# Recognition of a CdiI C-terminal domain by a minibinder

A phenylalanine projected from one strand of the target, meeting both a loop and a helix of the starting binder. The target was a CdiI C-terminal domain-containing protein from Actinomycetes, and the binder was a 72-residue miniprotein. All structures and binding effects described here were predicted by computation, and none were measured.

Target sequence: MGDFQEEFHASLSFWSADDYRRSWRVAFSALADDPAATSCLVTSITDPATSNFIFCWPLYRSDETVFVQNSLIFLEELTCPFDPAVPWRSVLPRETVGEEGQPISEWTTNMTALRDFFSD

Starting binder sequence: QFHFYKSPYNPNKISPEGMKRLLRLLEDGDEEGAKALIRELMSPQVSNTPSGEHLVRRILGYIKRVRARLRQ

This is the structural model for those sequences.
């Protein structure tokens, strides 16, 4: 995605590769619909009934700028059940400084770069 | 880049044995040991990069919350 390079390992025990790609296209559409949207790319999911967490890359849009972080959704701490069709609803608001004052790692990209990436 | 794979273990879960070891390290006050164990248990999902370190801190926070709930 633009100059952003990061790798992840996606489990196929619950979702197929096509399921991940379909989810990513939906997540991008949600991002594209609202210049202040929060979305996320699920990077590894296993059966929510037997899992502690879901790995994801939250996408925080501010106009044409998009901030990307590496995070988790802790399933047993959700107030509503996790919905794989709209995973961004379980994503916390963007934070740039952790509870110990450390900066939170994030990448900056933009909607043009993301649109090019997901147009394949 | 991304890698799709199958595993006999659930990479999105901390095993009961792993959880017991993590809780023991926190009880002993060994937070650096707990972070090291998180990296070991969550490999290759957690890399040795700034983004991976953020995940380690998030998981450590989760374990601390689990410990607090168990002590009630």
């Amino acid at each position: 995605m633009g100059d952003f390079q990061e790798e992840f390992h996606a489990s196929l025990s619950f979702w197929s590769a096509d399921d991940y790609r379909r989810s990513w296209r939906v997540a991008f559409s949600a991002l594209a619909d609202d210049p202040a949207a929060t979305s996320c790319l699920v990077t590894s999911i296993t059966d929510p009934a037997t899992s502690n967490f879901i790995f994801c890359w939250p996408l925080y849009r501010s106009d044409e700028t998009v901030f990307v972080q590496n995070s988790l959704i802790f399933l047993e701490e959700l107030t509503c059940p996790f919905d794989p069709a709209v995973p961004w609803r379980s994503v916390l608001p963007r934070e740039t400084v952790g509870e110990e004052g450390q900066p939170i790692s994030e990448w900056t990209t933009n909607m043009t770069a993301l649109r090019d990436f997901f147009s394949d | 880049q991304f890698h799709f794979y199958k595993s006999p273990y659930n990479p999105n879960k901390i095993s009961p044995e792993g959880m017991k070891r993590l809780l023991r390290l926190l009880e002993d006050g060994d937070e650096e040991g707990a972070k090291a164990l998180i990296r070991e248990l969550m490999s290759p999902q957690v890399s040795n990069t700034p983004s991976g370190e953020h995940l380690v801190r998030r998981i450590l926070g989760y374990i601390k919350r689990v410990r607090a709930r168990l002590r009630q």

That phenylalanine, Phe53, touched the binder's Asn12, Ile14 and Met42. Elsewhere, the binder's first strand paired with the target's Glu6 to Leu12, and its third helix ran across the target's Asn70 to Glu77. A script chose mutations in the binder, and each variant was compared with the best design so far, called the template.

## Variant 1

With the template as the baseline, mutating glutamine 1 to arginine and proline 11 to methionine lowered predicted affinity. Gln1 had formed backbone hydrogen bonds with the target's Glu6 and Phe8, whereas arginine only grazed that strand, despite its complementary charge. In the loop, Met11 exchanged proline's contact with target Thr46 for one with Ser11. A frayed strand was a plausible cause, although either mutation could have contributed.

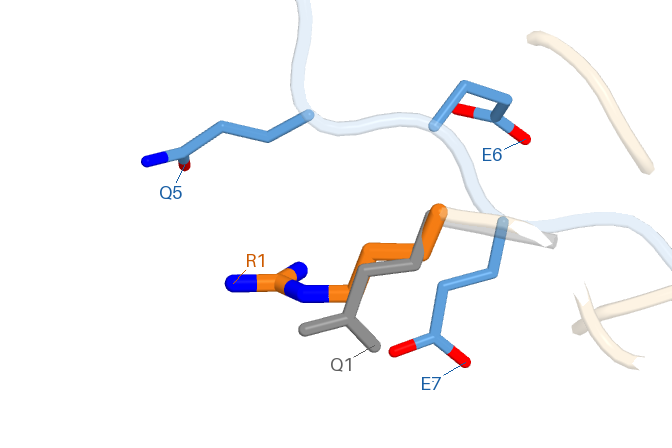
Glutamine 1 to arginine near target Gln5, Glu6 and Glu7, with the old side chain gray, the new one orange and target residues blue. Dashes in these pictures mark polar contacts in a single prediction; only those that persist from model to model count as bonds in the text.

## Variant 2

Changing phenylalanine 2 to leucine and proline 50 to phenylalanine hindered predicted binding. Leu2 still met the target's Phe8 and Trp24, and position 50, in the third helix, remained marginal to the interface. The binder's Asn10 and Arg58 lost hydrogen bonds while Ser51 gained one. Leucine may have filled the aromatic site less well, but the contacts did not single out a cause.

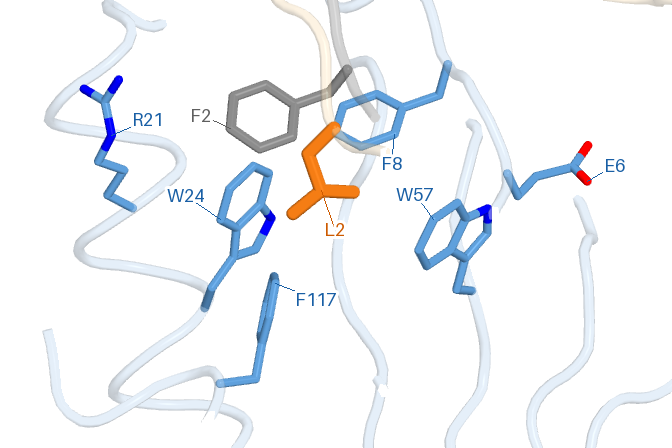
Phenylalanine 2 to leucine, with target Phe8, Arg21, Trp24 and Trp57.

## Variant 3

With isoleucine 14 mutated to methionine and serine 51 to phenylalanine, the binder was predicted to underperform the template. Met14 lost isoleucine's packing against target Phe53. Phe51 gave up serine's hydrogen bond to target Glu6 and spread over a wider patch around Asn70 and Trp107. The broader contact brought no net benefit, perhaps because the binder's loop loosened at the same time.

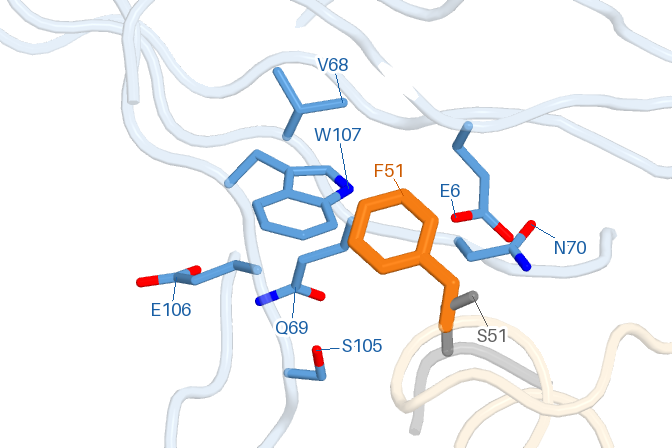
Serine 51 to phenylalanine, with target Glu6, Asn70, Ser105 and Trp107.

## Variant 4

In the variant combining asparagine 10 to histidine with arginine 65 to lysine, predicted recognition of the target was intact. His10 abandoned asparagine's hydrogen bonds to the target's Thr46, Thr50 and Ser51, suggesting that these were dispensable. Lys65, in the third helix, preserved the positive charge and the salt bridge to target Glu77.

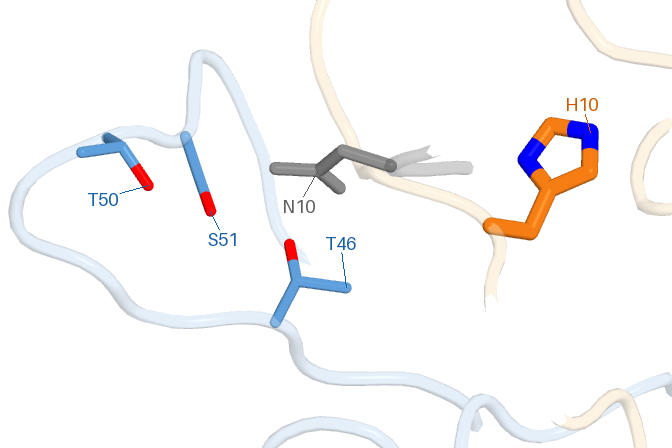
Asparagine 10 to histidine, with target Thr46, Thr50 and Ser51.

## Variant 5

For aspartate 28 to glutamate together with arginine 57 to tyrosine, computed binding was steady. Position 28, in the first helix, had no lasting contact with the target in either form. Tyr57 lay against target Gln102 as arginine had, so that contact apparently needed no positive charge.

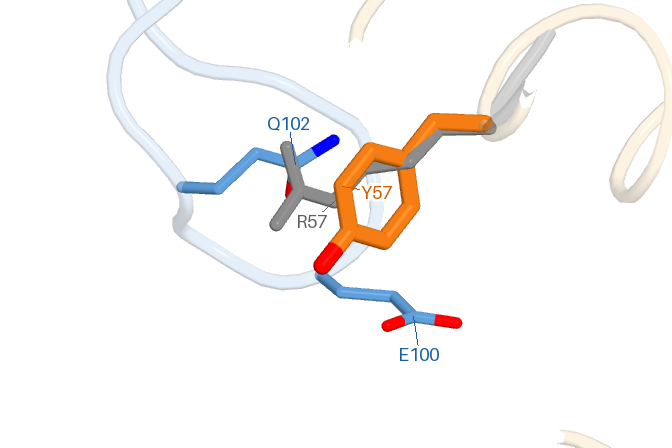
Arginine 57 to tyrosine, with target Glu100 and Gln102.

## Variant 6

Mutating leucine 55 to isoleucine left the modelled binder no more or less sticky toward the target. From the third helix, leucine had reached the target's Phe55, Asn70, Ser71 and Leu72. Isoleucine, which branches closer to the backbone, kept all but Phe55, and that loss seemed to cost little.

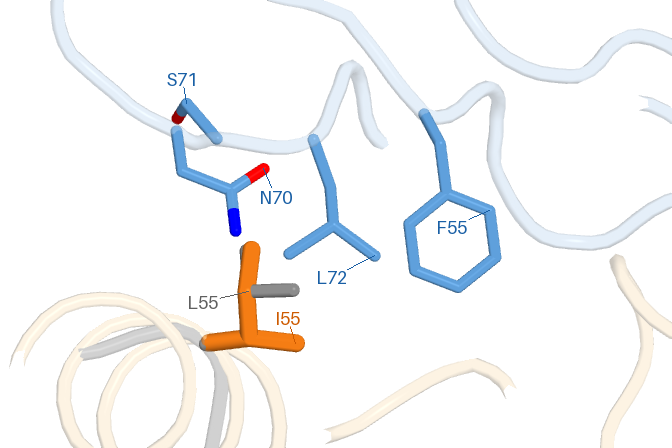
Leucine 55 to isoleucine, with target Phe55, Asn70, Ser71 and Leu72.

## Variant 7

Relative to the template, tyrosine 62 to leucine lowered predicted affinity. Tyrosine had extended from the third helix to the target's Asn52 and Phe74 and hydrogen-bonded to Glu76. Leucine still touched Phe74 and Glu76 and added Glu77, but lost Asn52 and the hydrogen bond. This partly aromatic, partly acidic patch probably suited a ring with a polar tip.

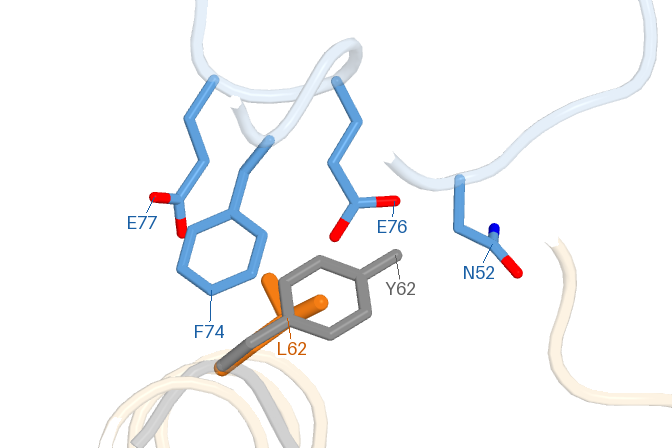
Tyrosine 62 to leucine, with target Asn52, Phe74, Glu76 and Glu77.

## Variant 8

For this binder, glutamine 1 to glutamate was predicted to hinder binding. The backbone hydrogen bond to target Phe8 survived, but the one to Glu6 disappeared, along with packing against Glu7. Repulsion from those glutamates may have played a part. However, weakened strand pairing was the feature shared with the oppositely charged arginine of variant 1.

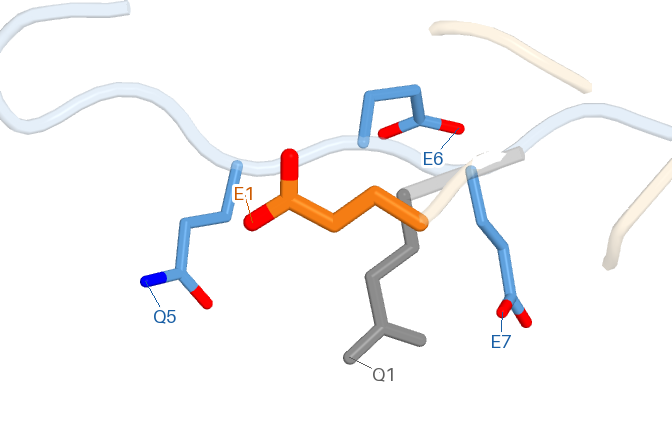
Glutamine 1 to glutamate, with target Gln5, Glu6 and Glu7.

## Variant 9

With arginine 58 mutated to valine, the binder matched the template in predicted binding. Arginine had reached from the third helix to hydrogen-bond with target Ser71 and the Leu72 backbone, while resting on Phe74. Valine could make neither bond but packed against both Leu72 and Phe74, which may have compensated.

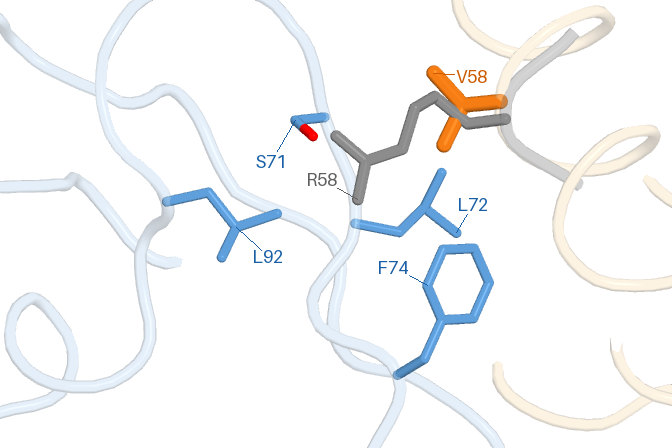
Arginine 58 to valine, with target Ser71, Leu72 and Phe74.

## Variant 10

In the leucine 55 to alanine variant, predicted recognition was preserved. The methyl group only brushed the target's Asn70 and Leu72, while the binder's Ser51 gained a backbone hydrogen bond to Asn70. Together with the isoleucine result, this suggested that leucine contributed less than its extensive packing implied.

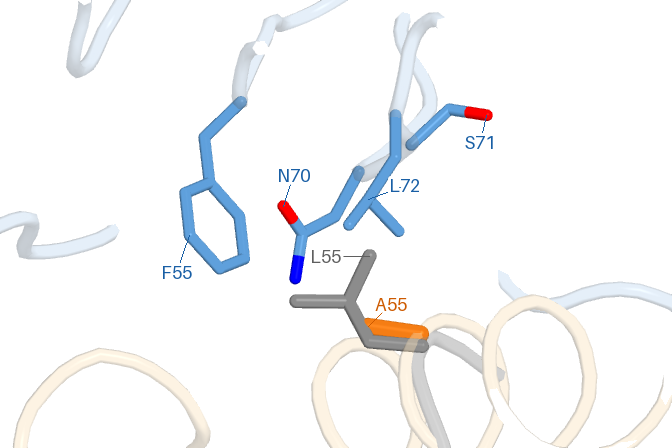
Leucine 55 to alanine, with target Phe55, Asn70, Ser71 and Leu72.

## Variant 11

For phenylalanine 4 to arginine combined with glutamine 45 to lysine, computed binding held steady. Arg4 left the patch that phenylalanine had covered, formed by the target's Ala10, Leu12, Ala17 and Tyr20, and the binder's Gln1 lost its strand pairing. In a loop, Lys45 kept the hydrogen bond to the target's His9 backbone and added one to Ser44. That gain may have offset the losses, but the contacts did not fully explain the tolerance.

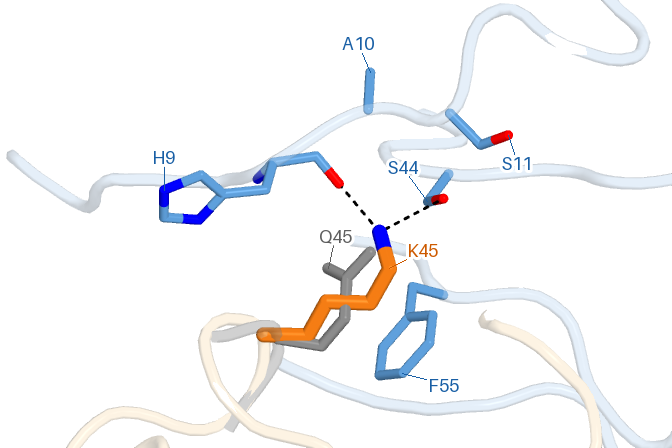
Glutamine 45 to lysine, with target His9, Ser44 and Phe55.

## Variant 12

Mutating arginine 58 to glutamine made the modelled binder stickier toward the target. Glutamine kept the hydrogen bond to target Ser71 and the contact with Phe74, moved its backbone partner from Leu72 to Asn70, and added packing against Ser71 and Leu72. The shorter amide apparently combined polar bonding like arginine's with close packing like valine's. This variant became the template.

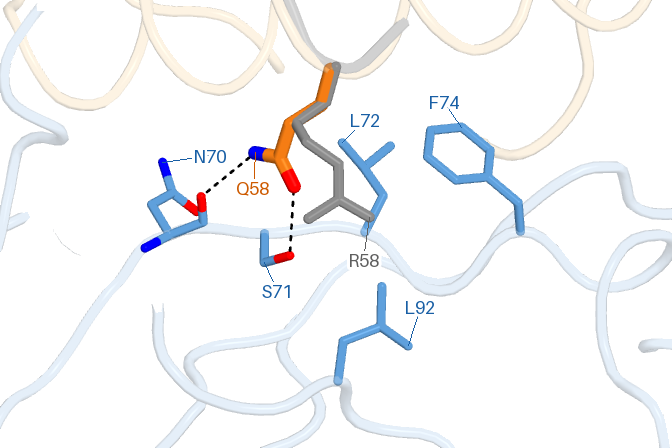
Arginine 58 to glutamine, with target Asn70, Ser71, Leu72 and Phe74.

## Variant 13

Against the new baseline, glutamine 1 to asparagine with asparagine 12 to phenylalanine lowered predicted affinity sharply. Asn1 lost the strand pairing with target Glu6 and Phe8. In the loop, Asn12 had hydrogen-bonded to the target's Ser44 side chain and to the backbones of Ser44 and Phe53. Phenylalanine packed in the same area but made none of those bonds. Covering polar groups without satisfying them was probably costly, though the two mutations were not separated.

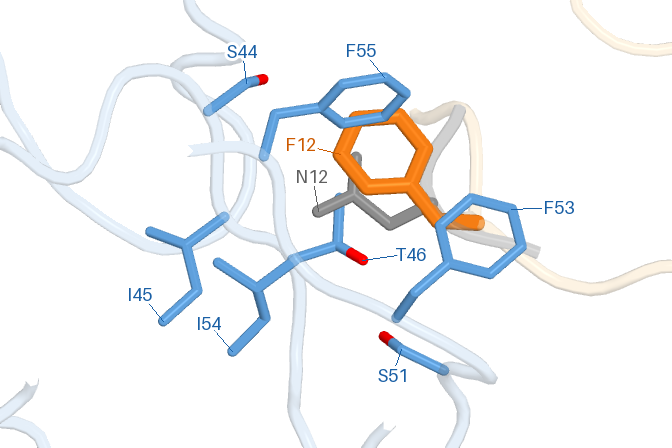
Asparagine 12 to phenylalanine, with target Ser44, Thr46, Phe53 and Phe55.

## Variant 14

Changing glutamine 1 to serine and tyrosine 5 to glutamine helped predicted binding. Both strand residues kept their backbone hydrogen bonds, Ser1 to target Glu6 and Phe8, and Gln5 to Ala10 and Leu12. Gln5 still lay against target His9 but no longer packed against Ala10, and the binder's Pro11 gained contact with Ser11. These small shifts offered no clear explanation for the gain. Both mutations were carried forward in the template.

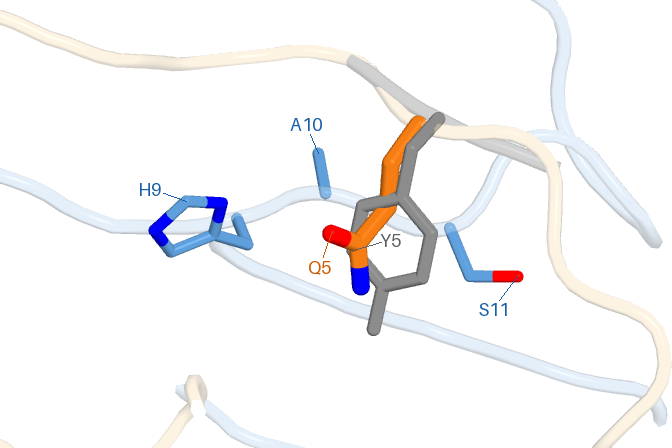
Tyrosine 5 to glutamine, with target His9, Ala10 and Ser11.

## Variant 15

With glutamine 5 returned to tyrosine and arginine 57 mutated to tyrosine, the binder was predicted to match the template. Tyr5 added packing against the target's Ala10 and Ser11. Tyr57 lost the salt bridge that arginine now made with target Glu100, but the binder's Lys64 formed one instead. The result hinted that Ser1 mattered more than Gln5 in the preceding variant, without isolating it.

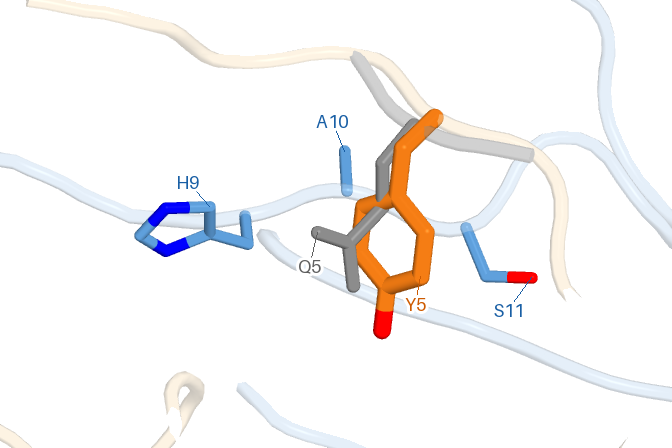
Glutamine 5 to tyrosine, with target His9, Ala10 and Ser11.

## Variant 16

In the methionine 42 to tyrosine variant, modelled recognition was essentially unchanged. Both side chains reached from the second helix to target Phe53. An aromatic ring apparently covered it about as well as a flexible, sulfur-containing chain.

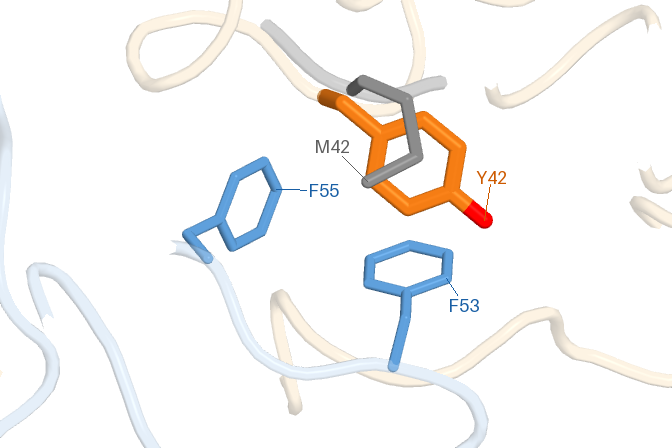
Methionine 42 to tyrosine, with target Phe53 and Phe55.

## Variant 17

For lysine 13 to tyrosine, predicted binding was lower. Both residues only skimmed the target's Thr50, Asn52 and Phe53, so direct contacts did not account for the decline. The binder's Asn10 and Pro11 lost contacts and Ser1 lost a strand hydrogen bond, suggesting an indirect effect on how the loop and strand were seated.

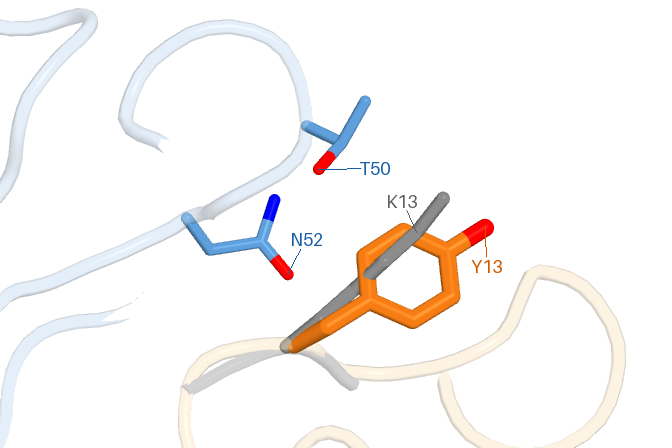
Lysine 13 to tyrosine, with target Thr50 and Asn52.

## Variant 18

Mutating phenylalanine 2 to glycine and proline 50 to phenylalanine rendered the modelled binder less sticky toward the target. Glycine surrendered the packing against target Phe8 and Trp24, while Phe50 gained contact with Pro103, Ile104 and Ser105. The emptied aromatic site was a likely liability. However, variant 2 also carried Phe50, so the two positions could not be disentangled.

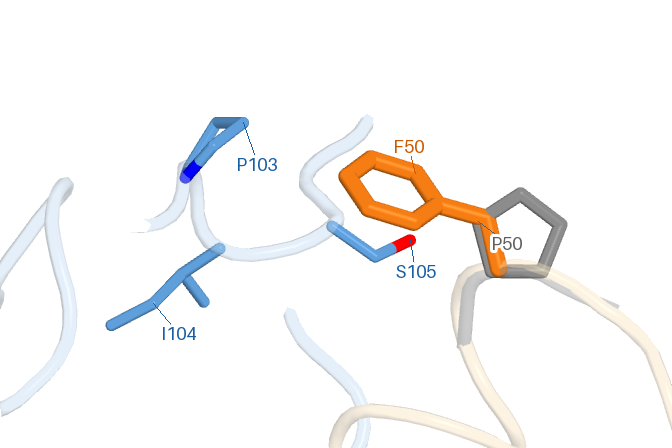
Proline 50 to phenylalanine, with target Pro103, Ile104 and Ser105.

## Variant 19

Compared with the template, histidine 3 to phenylalanine with asparagine 12 to aspartate greatly lowered predicted affinity. Phe3 lost the backbone pairing with target Phe8 and Ala10, and the binder's Phe2 slipped away from Phe8 and Trp24. Asp12 bonded to target Thr46 and Ser51 instead of Ser44 and Phe53. Like phenylalanine, aspartate lacks a side-chain hydrogen-bond donor, which may explain the lost bonds, although the disrupted strand could also have driven the decline.

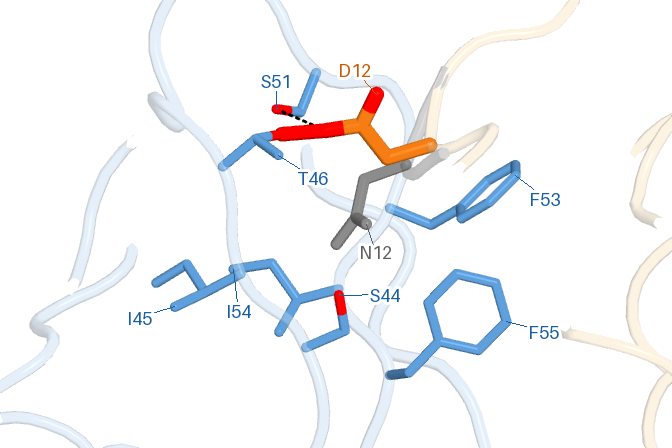
Asparagine 12 to aspartate, with target Ser44, Thr46, Ser51 and Phe53.

## The final design

The best design was variant 14, carrying glutamine 1 to serine, tyrosine 5 to glutamine and arginine 58 to glutamine. Its predicted binding was far better than that of the starting binder, and its interface was modelled with confidence.

Final binder sequence: SFHFQKSPYNPNKISPEGMKRLLRLLEDGDEEGAKALIRELMSPQVSNTPSGEHLVRQILGYIKRVRARLRQ

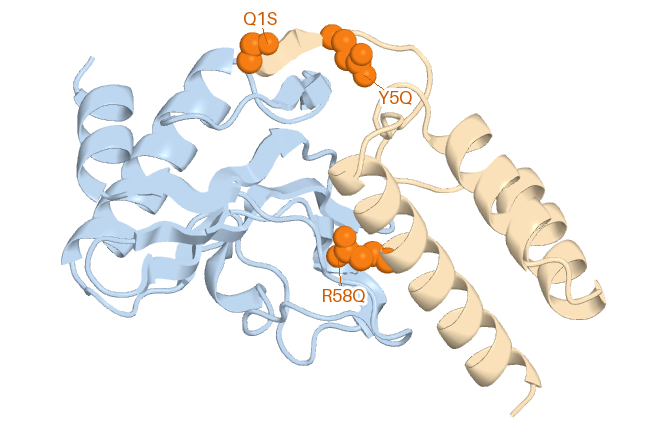
The final complex, with the target pale blue, the binder pale orange and the side chains that differ from the start as orange spheres.

## What the target asked of a binder

The predictions favored a binder strand paired along the target's Glu6 to Leu12, with small, neutral serine at position 1 and glutamine or tyrosine at 5. Glutamate at 1 was unfavorable, as were combinations containing arginine or asparagine there. Phe2, against target Phe8 and Trp24, and His3 appeared worth keeping, although neither was mutated alone.

In the binder's loop, the predictions favored asparagine at 12, whose amide bonded to target Ser44 and Phe53. Both of the steepest declines involved replacing it, each alongside a strand mutation. Lysine was preferred to tyrosine at 13. Target Phe53 was covered by Ile14 and by either methionine or tyrosine at 42.

On the third helix, the predictions favored glutamine at 58, bonding and packing along the target's Asn70 to Phe74, and tyrosine at 62, bridging Phe74 and Glu76. Either arginine or lysine at 65 paired with target Glu77, and positions 55 and 57 were permissive. Variants with phenylalanine at 50 or 51 fared worse despite sometimes touching more of the target. Overall, the predictions favored preserving strand pairing and well-placed polar groups over adding bulk.